# Substitutions in a nanobody against a CarD family regulator

An aspartate sits just past the end of a helix in the CarD family transcriptional regulator from Anaerovibrio, and our starting nanobody meets it with two arginines. Around it lies a largely acidic surface, broken up by a few hydrophobic and basic side chains. Every structure and binding effect described here comes from computation, and none has been measured.

Target sequence: MLQVGDQVVYPMHGAGEIAGIEECEIMGQVKQYFILQLPVGDIRIMIPTDNADGIGLRQISPPEMLDRVAEVLLDEPERPLGSWNKRFHSNLNRLKTGDILEVAAVIRNLILQDRRKRISGGEKRLLELARQIFVSELSFALKLPTEQAEGWMMEKLDSNHS

Starting nanobody: EVQLVESGGGVVQPGRSLRLSCAASGFRKLIFALHWVRQAPGKGLEWIGNIWVNGRTSYNPSLKSLVTISRDDSTNTLYLQMNSLRAEDTAIYYCARRRYYRGRYRFAYWGKGTLVTVSS

Predicted structure:
Amino acid sequence: MLQVGDQVVYPMHGAGEIAGIEECEIMGQVKQYFILQLPVGDIRIMIPTDNADGIGLRQISPPEMLDRVAEVLLDEPERPLGSWNKRFHSNLNRLKTGDILEVAAVIRNLILQDRRKRISGGEKRLLELARQIFVSELSFALKLPTEQAEGWMMEKLDSNHS
Amino acid sequence: EVQLVESGGGVVQPGRSLRLSCAASGFRKLIFALHWVRQAPGKGLEWIGNIWVNGRTSYNPSLKSLVTISRDDSTNTLYLQMNSLRAEDTAIYYCARRRYYRGRYRFAYWGKGTLVTVSS
């Protein structure tokens, strides 16, 4: 059960904190909403309390999960799908899961692919989004500023990939 | 390429202890989590535990009180200490590395295994 003060991840948007619960009238209906504060972009998002699980809102990954994240980042990239269209949609769908291991794998694959052969503009934008989402969660999980959390990610990735 | 070679197996009496080794080669130091897995005759694979790159360990709850996993980074060697061995601990013991691939974990790299026989 989520409550005020919980640090959470909103798939495709990133990590933040539940700053409060407010009643709001939207389209003629009065409902209770979590007020999620995201440091990325300094934005507030309203999420219906009765639909938080349905949209995939979850708590920040525990320290034990970061061991698994590091393992994913340093492992060899997955074989790319044959067509650009399949690759892009697969990556997007994986990011939409909000699963930190899936997000880590997508980031690893795209960074390493870009190093070998420049990725498309669409893939660069997807990578930028994925990095922002991922680093925001790492920042909370490691209790580090964003720049240092990104350093942690790159250190793990570069430990086996040069 | 990383290679995993287990050693230290043999015949041991019930109630005794045994330490297995897994030598990892193909790079200067271990940069992957390594796992111990065993297979008793005619049985499926049973995960024993692992040690993460940072040294943290995880264990199969049913075996946790009987085993200890450790690592010596200077020799790139993984160890499995087993205590109070029983006949049911007779198995081939493998050192393995897993991969996370598209939502699933699979053990993709295995050693040859070392046989432990617990017999009076």

Numbering runs sequentially along each chain and follows no antibody scheme. The aspartate is target D75, and its partners are R97 and R99 in the binder's third binding loop, CDR3. The binder's CDR2 lies against target D67, R68 and E71, while CDR1 reaches L74 and N160. Each design is compared with the parent sequence, meaning the best one so far.

Design 1. Carrying Y101W + G103R, the binder is predicted to bind much as the parent sequence does. In CDR3, tryptophan rests against target E78 as the tyrosine did. The new arginine keeps the backbone hydrogen bond from position 103 to target E102 and adds some packing there. The larger side chains seem to fit without offering a net benefit, and neither is kept.

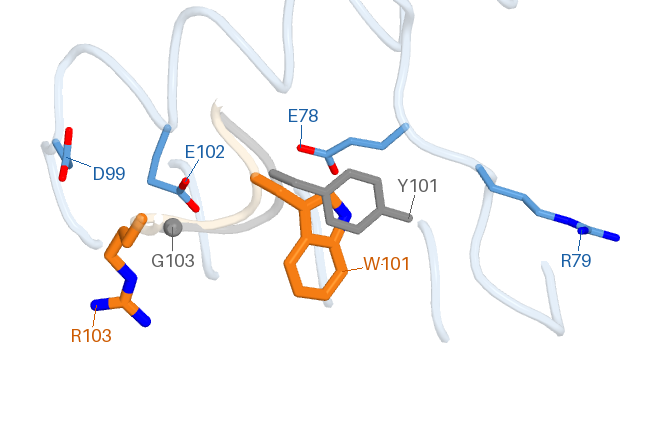
Y101W + G103R near target E78 and E102, with old side chains in gray, new ones in orange and target residues in blue. Here and below, any dashes link polar atoms that lie close in one sampled model; the text follows the consensus of the predictions, so the two can differ.

Design 2. The R97Y + R98K variant is predicted to bind the target far worse. In the parent's CDR3, R97 forms a salt bridge with target D75, and R98 sits near the like charge of target R68. The variant cannot be placed reliably, so its contacts are unknown. Losing the salt bridge is a plausible cause, though the two substitutions are not separated here.

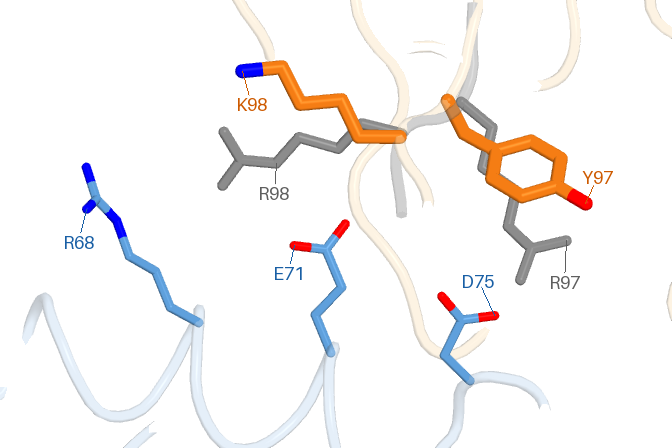
R97Y + R98K laid onto the parent's pose, beside target R68, E71 and D75.

Design 3. For Y105F, the direction of predicted binding is upward. The CDR3 tyrosine touched only target L101, whereas phenylalanine also lies against R68, E71 and V72. Without its hydroxyl, the ring may settle more easily onto these side chains' nonpolar parts. Other contacts shift too, with binder Y100 gaining target A105, so the benefit need not be purely local. Y105F joins the parent sequence.

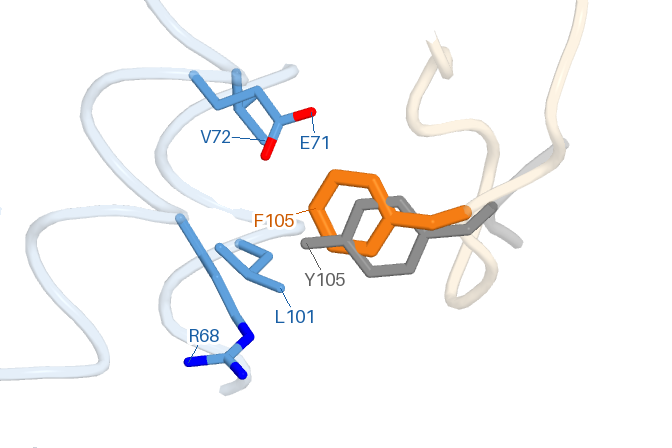
Y105F with target R68, E71, V72 and L101.

Design 4. With R102Y, the binder is expected to bind about as tightly as before. This CDR3 arginine hydrogen-bonds to target S90 but also lies against the positively charged R94. Tyrosine gives up the hydrogen bond, removes the repulsion and contacts target E78 and R94. These effects may roughly cancel, and the parent sequence stays as it is.

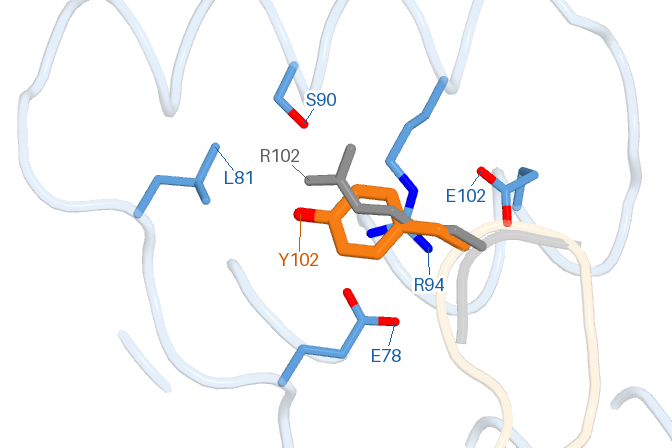
R102Y among target E78, S90 and R94.

Design 5. Next to the parent sequence, the Y100P variant binds far worse in the prediction. Binder Y100, in CDR3, covers target V72, L101, E102 and A105 and hydrogen-bonds to E102, a good match for a ring with a polar tip. No dependable pose emerges with proline. It probably removes that packing and also constrains the loop's backbone, and Y100 stays.

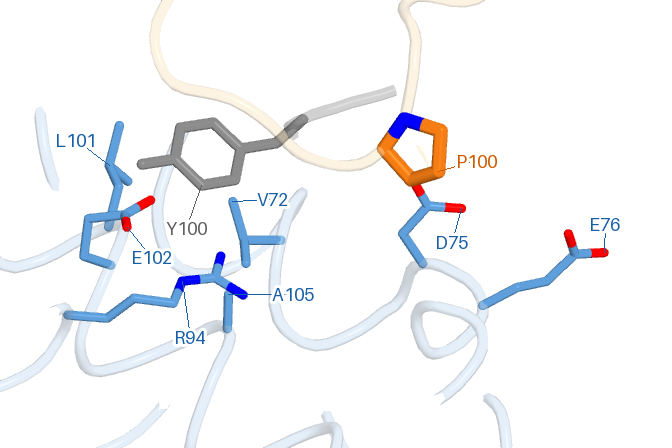
Y100P laid onto the parent's pose, near target V72, L101, E102 and A105.

Design 6. Were the binder to take on A33G + R102Y, the predicted result would be better binding. In CDR1, alanine pressed against target E71, which glycine only grazes, and binder K29 and L30 gain contacts with target N160 and S159. Y102 again trades the S90 bond and the like-charge pairing for packing against target E78 and R94, now with hydrogen bonds to E78 and the R79 backbone. Since R102Y alone was neutral, A33G appears to matter, by itself or with the tyrosine, perhaps by letting CDR1 reseat. Both are carried forward.

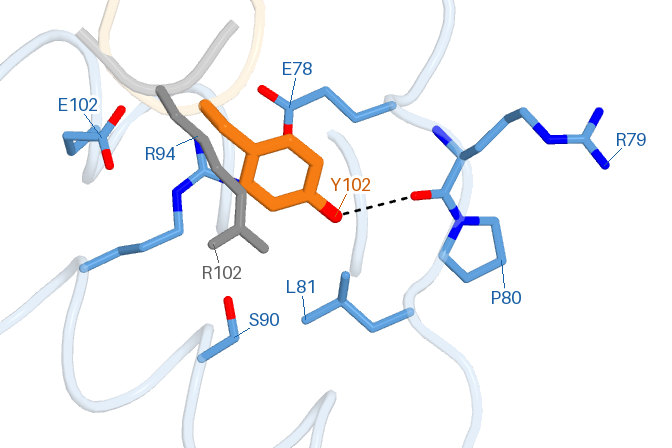
R102Y with target E78, R79, S90 and R94.

Design 7. Carrying F32T, the binder is essentially unchanged in predicted binding. The CDR1 phenylalanine spans target E71, L74 and D75, while threonine reaches only L74. Elsewhere, binder L30 gains contact with target N160, and R97 and R99 form salt bridges with target E76, which may offset the smaller footprint. The parent sequence keeps F32.

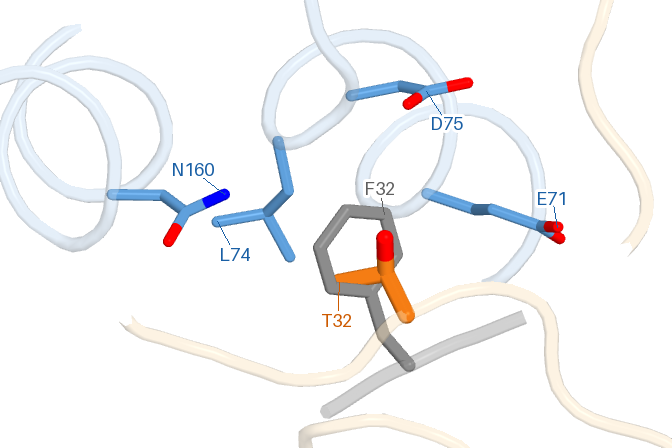
F32T beside target E71, L74 and D75.

Design 8. The K29V variant is expected to bind the target far worse. This CDR1 lysine lies along target N160, bonds to it through the backbone and also hydrogen-bonds to S162. Valine makes no lasting contact, and neighbouring L30 loses its hold on target S159 and N160, although binder I31 and F32 pick up contacts. A short, branched side chain seems unable to support the same loop arrangement, and K29 stays.

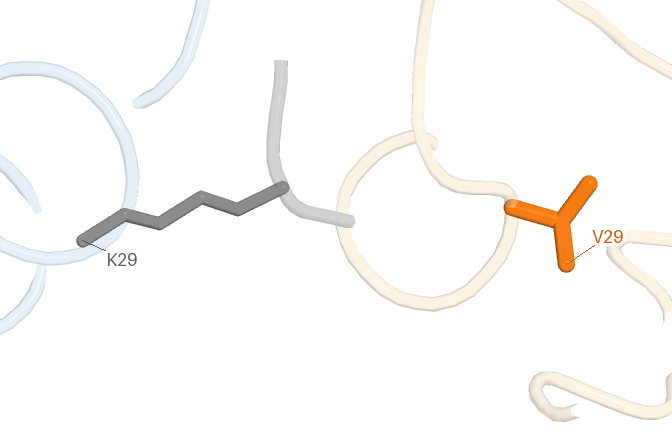
K29V with the old binder laid onto the new pose and no target residue close enough to draw.

Design 9. For F105T, predicted binding moves upward. In the current parent, the CDR3 phenylalanine touches only target R68 and L101, having lost E71 and V72 in design 6. Threonine replaces that packing with a hydrogen bond to R68, and binder Y101 gains one to the target R79 backbone. A small polar group may serve better than a ring that is only partly engaged. F105T enters the parent sequence.

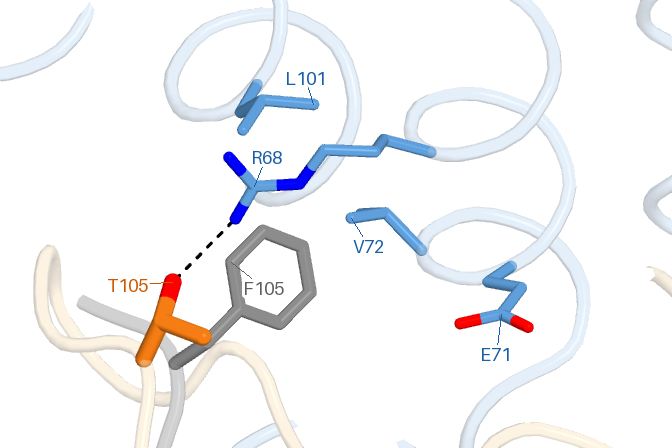
F105T with target R68, E71, V72 and L101.

Design 10. With R97P + Y102A, the binder is expected to bind far less tightly. Proline cannot reproduce R97's salt bridge to target D75, and alanine lacks the ring that lay against target E78 and R94. The variant's placement is too uncertain to read contacts from. Either loss, or a CDR3 distorted by proline, could be responsible, and the pair is dropped.

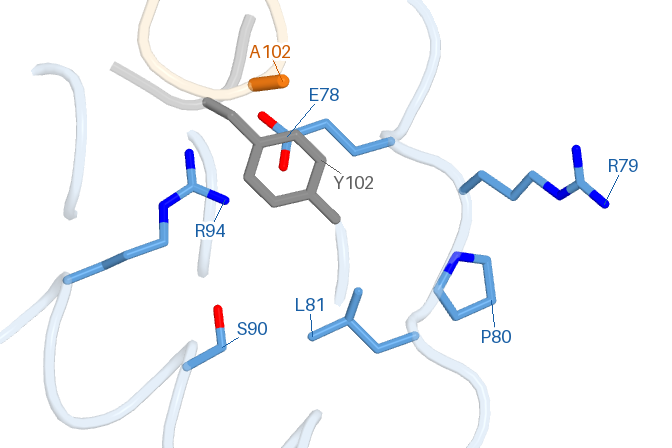
Y102A near target E78, R79 and R94.

Design 11. Next to the parent sequence, the Y101N + G103N variant is predicted to bind worse. Binder Y101 rested on target E78 and hydrogen-bonded to the R79 backbone, but asparagine hardly reaches E78. N103 keeps the backbone bond to target E102 and adds packing, while binder R99 loses its bond to the target E76 backbone. The missing ring is a reasonable suspect, though it is not tested alone. Neither substitution is kept.

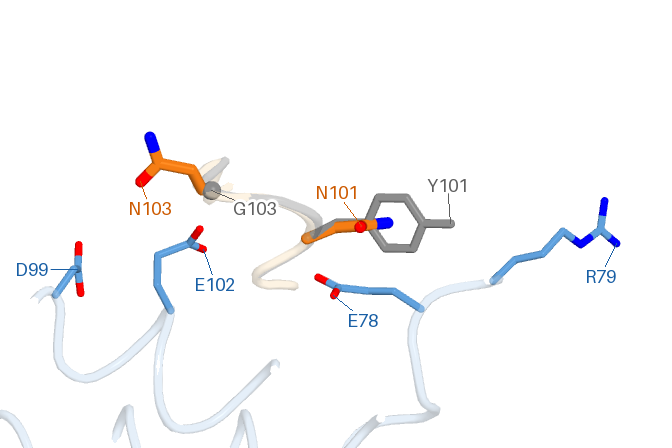
Y101N + G103N beside target E78, R79 and E102.

Design 12. Were the binder to take on F32Q + G33A, the result would be a large loss of predicted binding. Glutamine holds none of phenylalanine's contacts with target E71, L74 and D75, and alanine loses glycine's backbone hydrogen bond to E71. Binder R28, K29 and L30 also give up contacts with target N160 and S159. The pair seems to loosen much of CDR1 and is set aside.

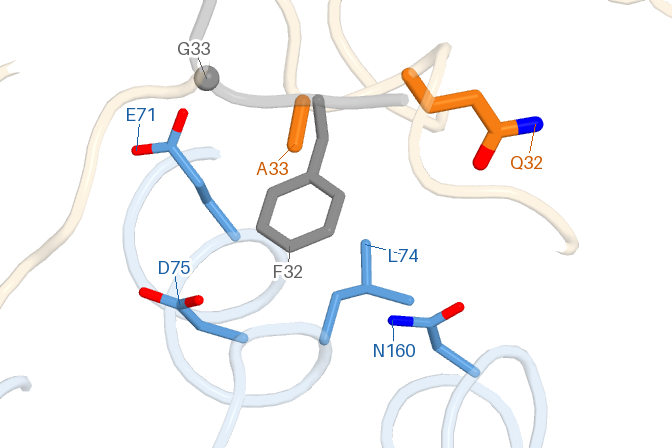
F32Q + G33A with target E71, L74, D75 and N160.

Design 13. Carrying R97H + R99H, the binder is severely impaired in modelled binding. Both salt bridges to target D75 disappear, along with R99's bond to the E76 backbone. H97 has no stable partner, and H99 makes only a hydrogen bond to D75. Histidine is shorter than arginine and mostly uncharged at neutral pH, which probably makes it a poor replacement here. Both arginines stay.

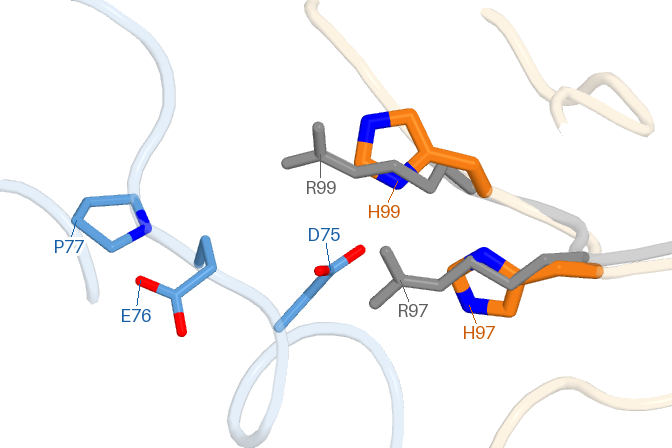
R97H + R99H near target D75, E76 and P77.

Design 14. The G33I + A108E variant is predicted to bind the target far worse. Isoleucine leans on target E71 in place of glycine's backbone bond. Some new contacts form nearby, but CDR1 loses others with target D75, S159 and N160. Position 108, in CDR3, has no persistent target contact before or after. Bulk at 33 may displace CDR1, although extra negative charge could also hurt against an acidic site. The parent sequence is retained.

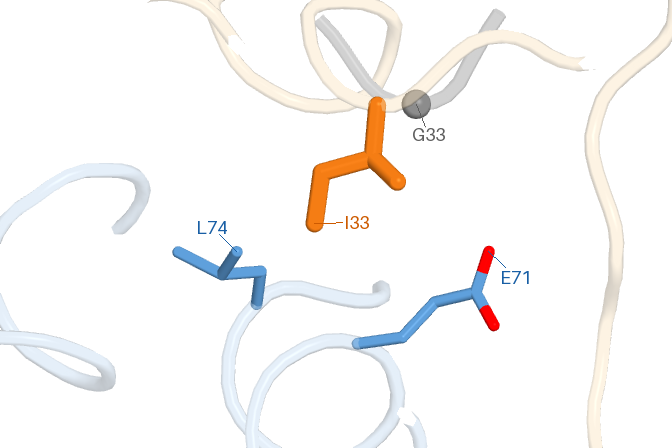
G33I beside target E71 and L74, with the old binder laid onto the new pose.

Design 15. For R97L, predicted binding moves sharply downward. Leucine loses the salt bridge to target D75 and finds nothing to replace it, and binder R99 loses its bond to the target E76 backbone. This single substitution isolates position 97, suggesting that its arginine both pairs with D75 and helps position the neighbouring loop. R97 stays.

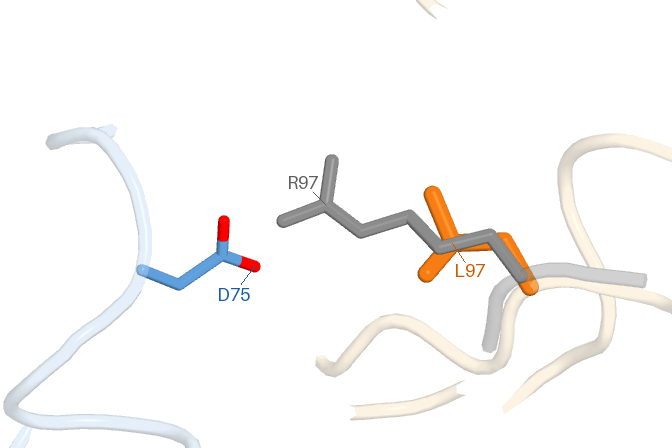
R97L beside target D75.

Design 16. With K29F, the binder is expected to bind far less tightly. Lysine's packing and backbone bond to target N160 are gone, phenylalanine makes no consistent contact, and the nanobody adopts a different pose. Together with K29V, this suggests that hydrophobic replacements suit this position poorly, whether small or large. The parent sequence keeps its lysine.

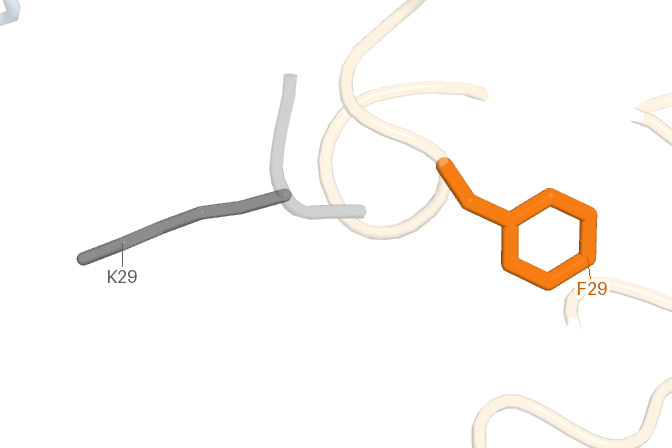
K29F with the old binder laid onto the new pose and no target residue near enough to show.

Design 17. Next to the parent sequence, the T105Y + R106T variant is predicted to bind about equally well. Tyrosine exchanges threonine's hydrogen bond to target R68 for packing against R68 and L101. Its CDR3 neighbour at 106 has no regular target contact in either form. Designs 3 and 9 would suggest a penalty for restoring tyrosine, and the contacts do not explain its absence. R106T or the changed background may compensate. The pair is not adopted.

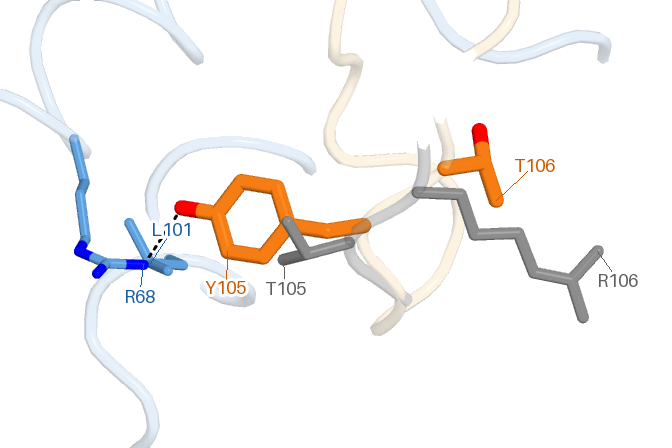
T105Y + R106T with target R68 and L101.

The best sequence overall is design 9, which differs from the start by A33G + R102Y + Y105T. It is predicted to bind far better than the starting nanobody, and its interface is modelled with confidence.

Final nanobody: EVQLVESGGGVVQPGRSLRLSCAASGFRKLIFGLHWVRQAPGKGLEWIGNIWVNGRTSYNPSLKSLVTISRDDSTNTLYLQMNSLRAEDTAIYYCARRRYYYGRTRFAYWGKGTLVTVSS

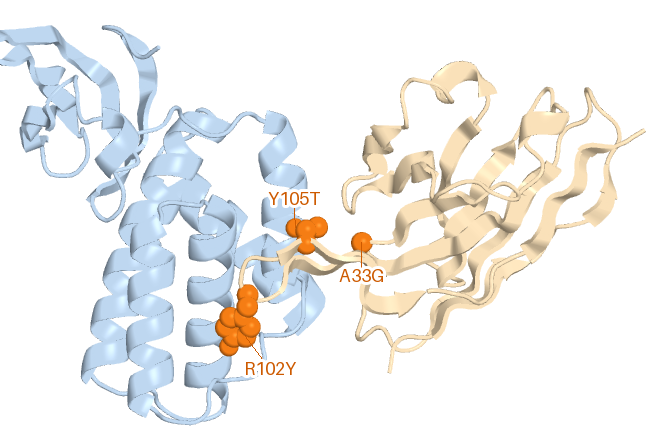
The whole final complex, with the target in pale blue, the binder in pale orange and side chains that differ from the start as orange spheres.

Against this target, the predictions favor a CDR3 that combines positive charge with aromatic rings. Binder arginines at 97 and 99 meet target D75, with the clearest evidence for R97, and tyrosine at 100 covers target V72 and L101 while bonding to E102. A ring at binder 101 appears to suit target E78. Tyrosine at 102 is favored in company with glycine at 33, and threonine at 105 offers a hydrogen bond to target R68, though that preference seems to depend on context.

In CDR1, the predictions favor lysine at 29, against target N160, and glycine at 33, whose backbone bonds to target E71. Position 32 accepts phenylalanine or threonine. Binder W52, N54 and R56 in CDR2 all contact target D67, but their preferences are untested. The substitutions to avoid are those that remove the charge at 97, put proline at 100 or make 29 hydrophobic. On the less direct evidence of paired substitutions, the predictions also disfavor bulk at 33, glutamine at 32 and loss of the ring at 101.